# A nanobody against a Nannocystis AlpA-family transcriptional regulator

Target sequence: MGWKPASASSALLRASEVAEWIGSTEAQVRNMRARAQLPPPVKIPGLGVRWLRSDLEKWLAQFGERH

Starting nanobody: QVQLQESGGGLVAAGGSLRLSCAASGNVDIINTMGWYRQAPGKERELVASILFVRFTNYADSVKGRFTISRDNAKNTVYLAMASLKPEDTAVYYCAASDELTGKGGKLPESEVNYWGQGTQVTVSS

In silico complex, binder last:
Amino acid sequence: MGWKPASASSALLRASEVAEWIGSTEAQVRNMRARAQLPPPVKIPGLGVRWLRSDLEKWLAQFGERH
Amino acid sequence: QVQLQESGGGLVAAGGSLRLSCAASGNVDIINTMGWYRQAPGKERELVASILFVRFTNYADSVKGRFTISRDNAKNTVYLAMASLKPEDTAVYYCAASDELTGKGGKLPESEVNYWGQGTQVTVSS
Repeated sequence: MGWKPASASSALLRASEVAEWIGSTEAQVRNMRARAQLPPPVKIPGLGVRWLRSDLEKWLAQFGERH
Repeated sequence: QVQLQESGGGLVAAGGSLRLSCAASGNVDIINTMGWYRQAPGKERELVASILFVRFTNYADSVKGRFTISRDNAKNTVYLAMASLKPEDTAVYYCAASDELTGKGGKLPESEVNYWGQGTQVTVSS
């Protein structure tokens, strides 16, 4: 079974959804953002920080084969 | 400050199986990649397997198909399931952790390892 996002249809993901998607934790996602280790997020007034699903897909493509 | 504690090493007959565990404690949220290195007497330490987050894995050719790395982020623990063990697998096995994403090709280069465990001995008798 290949790895798949929990919210596959969402175009914008919050930190918790990114964590679930990559198999990490929210705290790890926040640390990666702070260290510029994730694609830059967008800030949405009233909603806060979100990541574009397409940016995350491009970012994930740089890592090795799934097991 | 991250501490790594290995367990599960020991003596096993050739063809046998063994499961190593490595629990991380301290500032664990900065850890992106974990893995296992091994060092036999008189040889250089070599990467055995690595895992980025819980799913992007890499294996040394010599262990591919016999060893499986996995990770439980809730327990901050990485595992190495070793099957079909051979005498040449005899070594001290070291848990390794990095705050970097994996290098090109998903491998964890030794220069990117920030934290090491104390090592656990695996001995495979012929």

The site combined the target's helical residues, including Ile22, Gln28, Met32, Arg35, Trp59 and Phe63, with loop residues such as Gly23, Gln37 and Gly64 to His67. Numbering runs sequentially along each chain, without an antibody scheme.

All structures and binding effects here were computed, not measured. Each round changed the template, the best nanobody so far.

## Round 1: Ile30 to Met, Asn32 to Glu

The binder bearing these CDR1 changes was predicted to stick far worse than the template. Ile30 had grazed the target's Asn31 and Arg35, while Asn32 had packed against Met32 and hydrogen-bonded to Gln37. No reliable pose emerged, and neither change could be blamed individually.

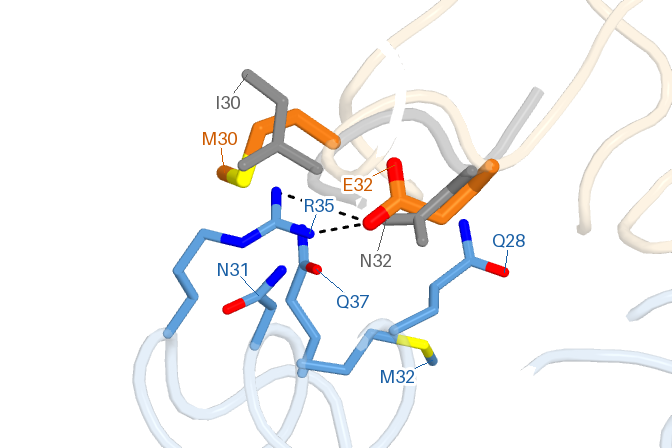
Ile30 to Met and Asn32 to Glu near the target's Asn31, Met32 and Gln37, with old side chains gray, new ones orange and target residues blue. Dashes in these pictures mark polar contacts in a single prediction; the text counts only contacts that most of the models share.

## Round 2: Asn32 to Asp

With Asp32 alone, predicted recognition deteriorated sharply, and the binder could not be placed confidently. Aspartate matches asparagine in size, so its charge was probably unwelcome beside the target's nonpolar Met32, as glutamate's may have been.

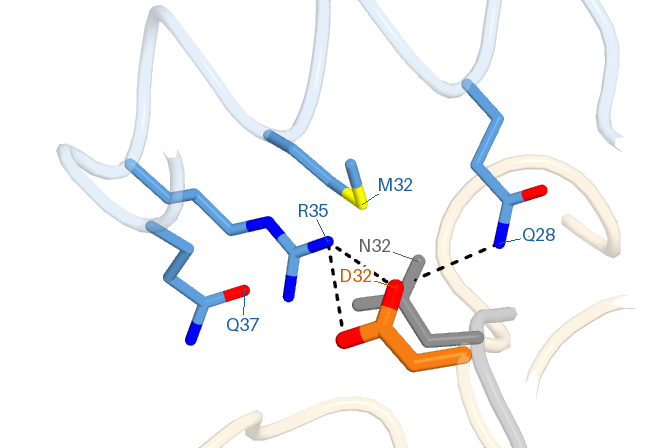
Asn32 to Asp beside the target's Met32 and Gln37.

## Round 3: Phe53 to Ile

The model said Ile53 in CDR2 weakened the interface, leaving no dependable pose. Phe53 had lain against the target's Ile22, Ser24, Met32 and Trp59. A smaller, branched side chain presumably could not cover this largely hydrophobic patch.

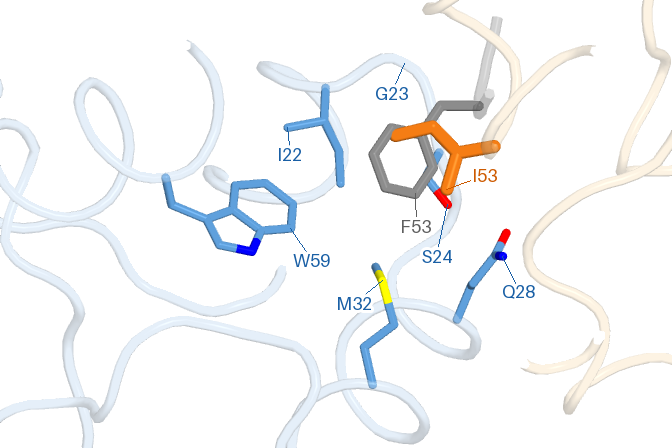
Phe53 to Ile among the target's Ile22, Ser24, Met32 and Trp59.

## Round 4: Asp29 to Gln, Asn32 to Leu

This variant's predicted affinity was about the same as the template's, and it was not kept. Gln29 retained contact with the target's Ala27 and added Asn31. Leu32 packed on Met32 without bonding to Gln37, suggesting that a modest, neutral side chain mattered more than that bond.

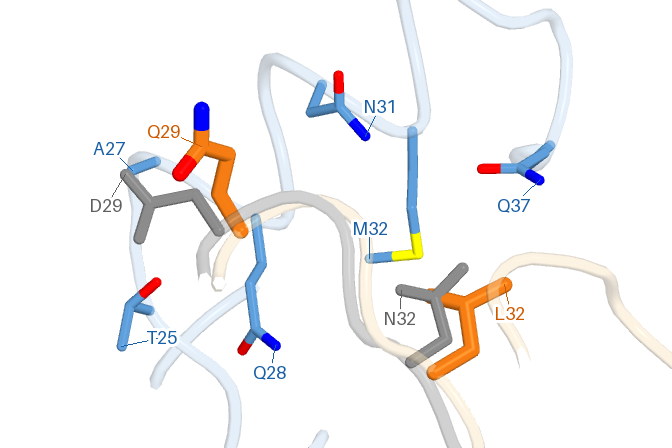
Asp29 to Gln and Asn32 to Leu near the target's Ala27, Asn31 and Met32.

## Round 5: Arg55 to Trp

The binder bearing Trp55 was predicted to stick about as well as the template, which stayed. Arg55 had rested on the target's Trp3, whereas the new ring only brushed Trp21 and Ile22. Elsewhere, the binder's Gly105 gained a backbone hydrogen bond to Phe63 and its Ile31 lost one to Gln28, perhaps an even trade.

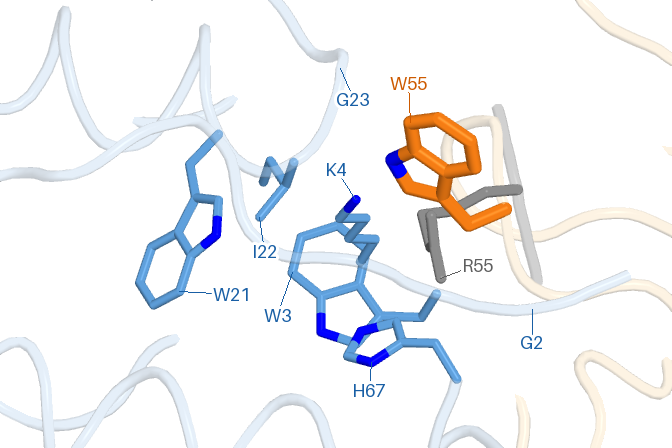
Arg55 to Trp near the target's Trp3, Trp21 and Ile22.

## Round 6: Thr57 to Ile

With Ile57, computed recognition continued essentially unaltered, so the change was dropped. Thr57 had only skimmed the target's Glu65, and isoleucine found no steady partner. Backbone hydrogen bonds gained elsewhere brought no clear benefit.

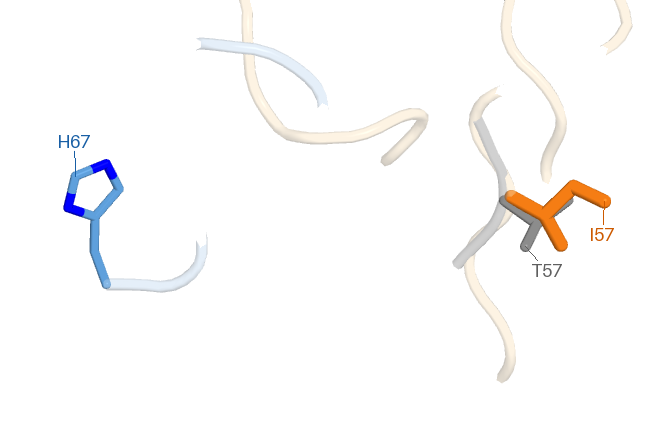
Thr57 to Ile with the target's His67.

## Round 7: Ile31 to Tyr

The model said Tyr31 greatly weakened the interface, and gave no trustworthy pose. Ile31 had hydrogen-bonded through its backbone to the target's Gln28. Tyrosine has the same backbone, so isoleucine's shape may have helped hold CDR1 in position.

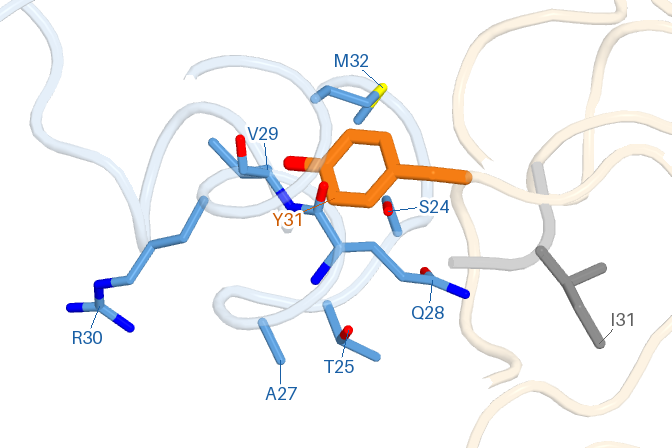
Ile31 to Tyr, laid onto the template's pose, near the target's Gln28 and Met32.

## Round 8: Phe56 to Trp, Leu101 to Val

Predicted affinity was higher, and this variant became the template. Trp56 kept phenylalanine's contacts with the target's Leu60 and Phe63, added Ile22 and Arg66, and hydrogen-bonded to the Gly64 backbone. Tryptophan offers a broader ring and an NH donor that phenylalanine lacks. In CDR3, Val101 stayed on Phe63 but traded Trp59 for Gln37. The binder's Arg55 also gained contacts with Glu20, Ile22 and Gly23. Neither change was tested alone.

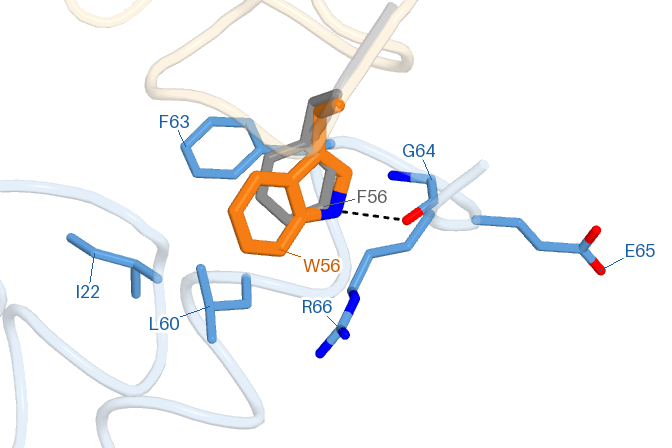
Phe56 to Trp among the target's Ile22, Leu60, Phe63, Gly64 and Arg66.

## Round 9: Ile30 to Gln, Gly103 to Tyr

The binder bearing this pair was predicted to stick worse than the template. Gln30 remained peripheral, and Tyr103 packed against the target's Gln62 and Phe63, which glycine had scarcely reached. However, the binder's Trp56 lost its bond to Gly64, so the added bulk may have disturbed an existing fit.

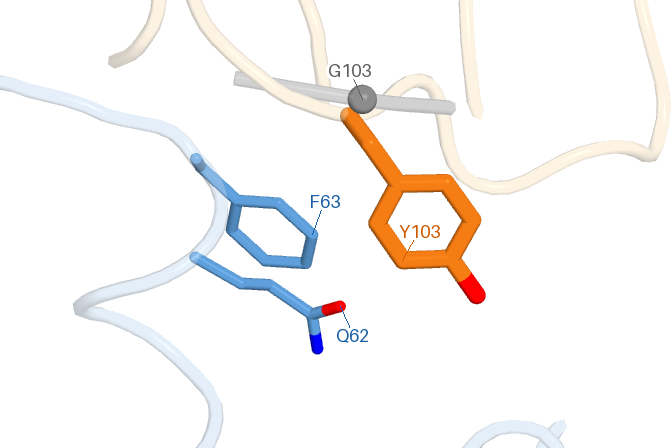
Gly103 to Tyr beside the target's Gln62 and Phe63.

## Round 10: Val54 to Gln

With Gln54, predicted recognition improved, and the change was carried forward. Like valine, it packed on the target's Gly23, but the two backbones now also formed a hydrogen bond. Removing valine's branch near the main chain may have eased that approach.

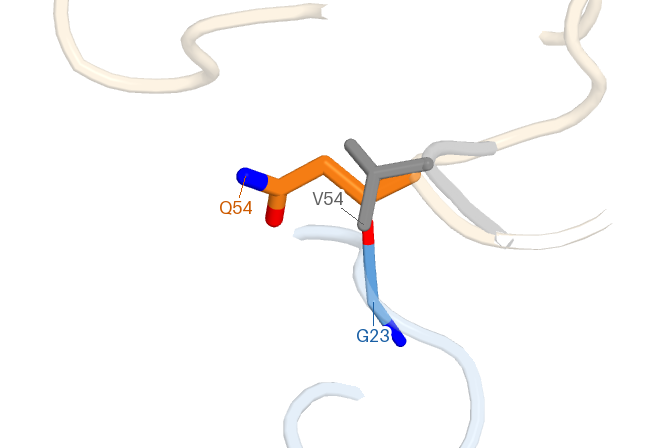
Val54 to Gln against the target's Gly23.

## Round 11: Asp29 to Tyr, Phe53 to Leu

The model said these changes weakened the interface severely. Tyr29 touched the target's Ala27 and Asn31, as Gln29 had. Leu53 kept Ile22 and Met32 and added Gln28, but lost Ser24 and Trp59, while the binder's Asn32 came off Met32. Given the Ile53 result, losing the aromatic ring was the likelier cause.

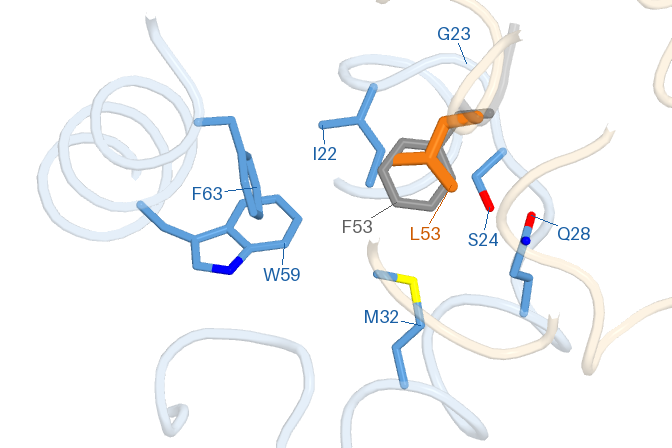
Phe53 to Leu among the target's Ile22, Gln28, Met32 and Trp59.

## Round 12: Trp56 to Gly, Lys104 to Arg

Computed affinity was far lower than the template's, with no credible pose. Lys104 had hardly touched the target's Gln62 and Phe63, and arginine preserved its charge. Glycine removed the whole ring lying on Ile22, Leu60, Phe63 and Arg66, probably the greater loss.

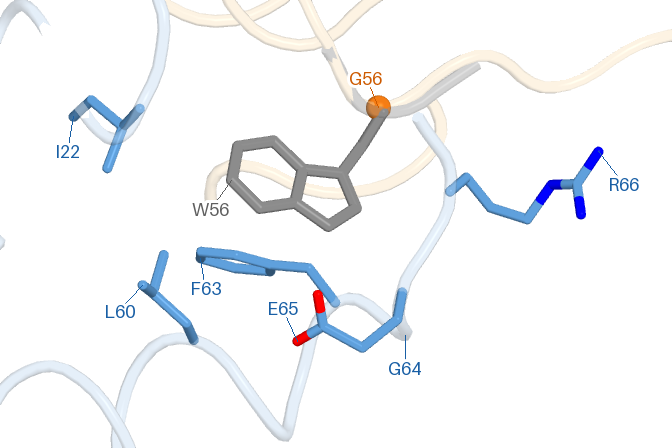
Trp56 to Gly, laid onto the template's pose, by the target's Ile22, Leu60, Phe63 and Arg66.

## Round 13: Asn32 to Trp, Gly103 to Leu

The binder bearing both was predicted to stick far worse, and its placement was uncertain. Tryptophan may have been too large for asparagine's spot by the target's Met32 and Gln37. Leu103, like Tyr103 earlier, added bulk near Phe63, so either could have been responsible.

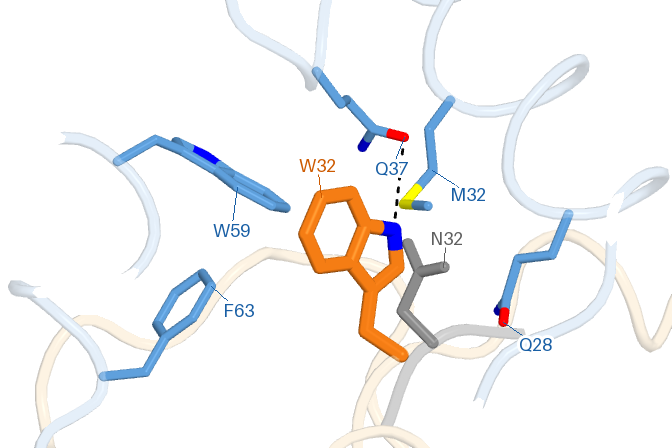
Asn32 to Trp near the target's Gln28, Met32 and Gln37.

## Round 14: Ile31 to Asp, Gly106 to Ser

With this pair, predicted recognition deteriorated steeply, and no convincing pose remained. Gly106 had made only glancing contact with the target's Phe63. Asp31, like Tyr31, may have unsettled the backbone that bonded to Gln28, although serine could also have restricted CDR3.

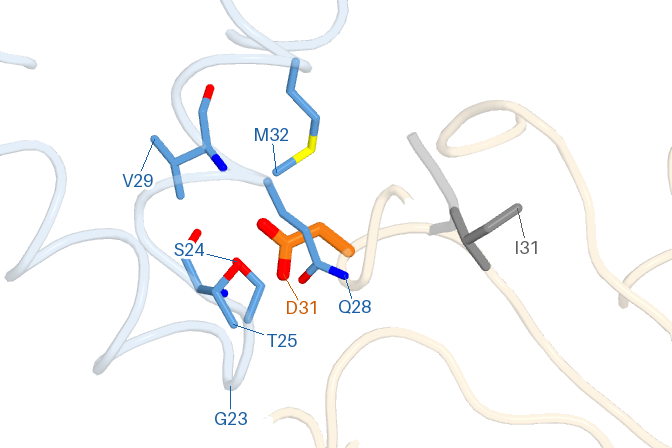
Ile31 to Asp, laid onto the template's pose, near the target's Gln28 and Met32.

## Round 15: Arg55 to Tyr, Thr102 to Ser

The model said these changes strengthened the interface, and both joined the template. Tyr55 gave up arginine's hydrogen bonds to the target's Glu20 and Trp21 backbone, kept Ile22 and Gly23, packed on Arg66 and bonded backbone to backbone with His67. Ser102, like threonine, only grazed Phe63. Tyrosine seemed the likelier contributor but was not isolated, and Trp55 had not helped an earlier template, so aromaticity alone was no explanation.

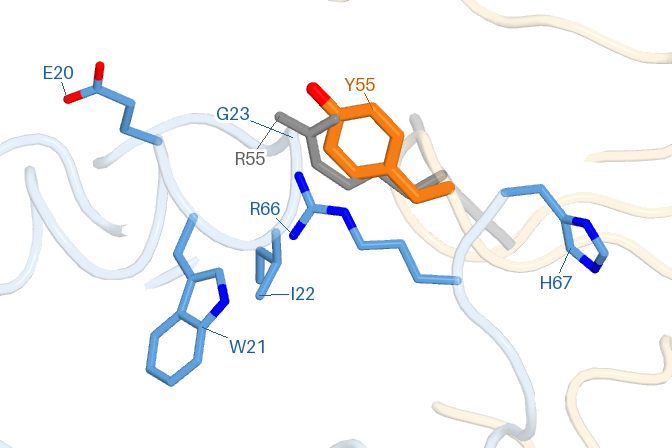
Arg55 to Tyr among the target's Ile22, Gly23, Arg66 and His67.

## Round 16: Leu52 to Phe

Predicted affinity for the target was far lower with Phe52. It kept leucine's contact with the target's Phe63 and reached Trp59. However, the binder's Phe53 lost Trp59, Trp56 lost its Gly64 bond, and Val101 came off Met32. Despite some new contacts, the larger ring apparently displaced well-fitted neighbors.

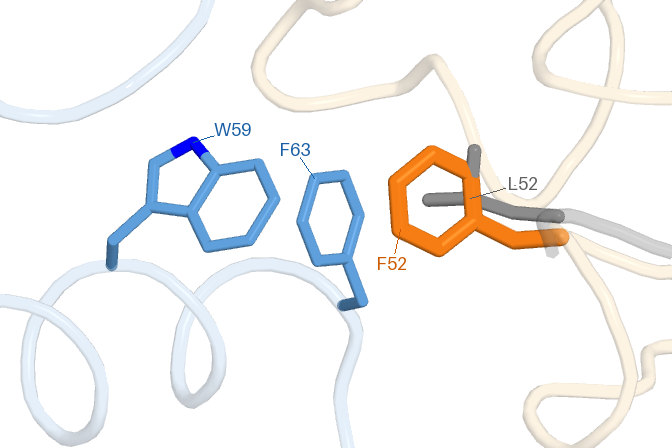
Leu52 to Phe beside the target's Trp59 and Phe63.

## The resulting design

The best design overall came from round 15 and carried Gln54, Tyr55, Trp56, Val101 and Ser102. It was predicted to bind far better than the starting nanobody, with moderate confidence in the modelled interface.

Final sequence: QVQLQESGGGLVAAGGSLRLSCAASGNVDIINTMGWYRQAPGKERELVASILFQYWTNYADSVKGRFTISRDNAKNTVYLAMASLKPEDTAVYYCAASDEVSGKGGKLPESEVNYWGQGTQVTVSS

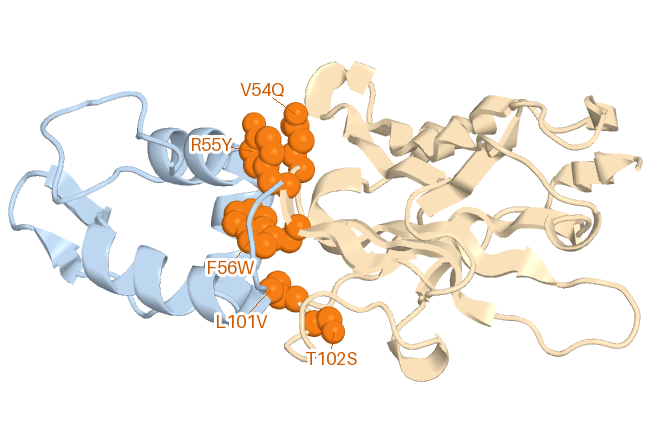
The final complex, with the target pale blue, the binder pale orange and side chains that differ from the start as orange spheres.

## What the target wants

The predictions favored aromatic CDR2 side chains on the target's hydrophobic surface: Phe53 against Ile22, Met32 and Trp59, and Trp56 against Leu60 and Phe63, with its bond to Gly64. Alongside them, they favored Leu52, Gln54 by Gly23, and Tyr55 reaching Arg66 and His67, though Tyr55 and Trp56 each arrived with a second change.

In CDR1, the predictions favored isoleucine at 31 and a modest, neutral residue at 32. In CDR3, the best model had a small hydrophobic Val101 against the target's Met32, Gln37 and Phe63, and a salt bridge from Asp99 to Arg35, though Asp99 was never varied.

They argued against negative charge at binder position 32, losing the ring at 53, and enlarging 52. On evidence from paired changes only, they also argued against stripping the side chain from 56 and adding bulk at 32 or 103.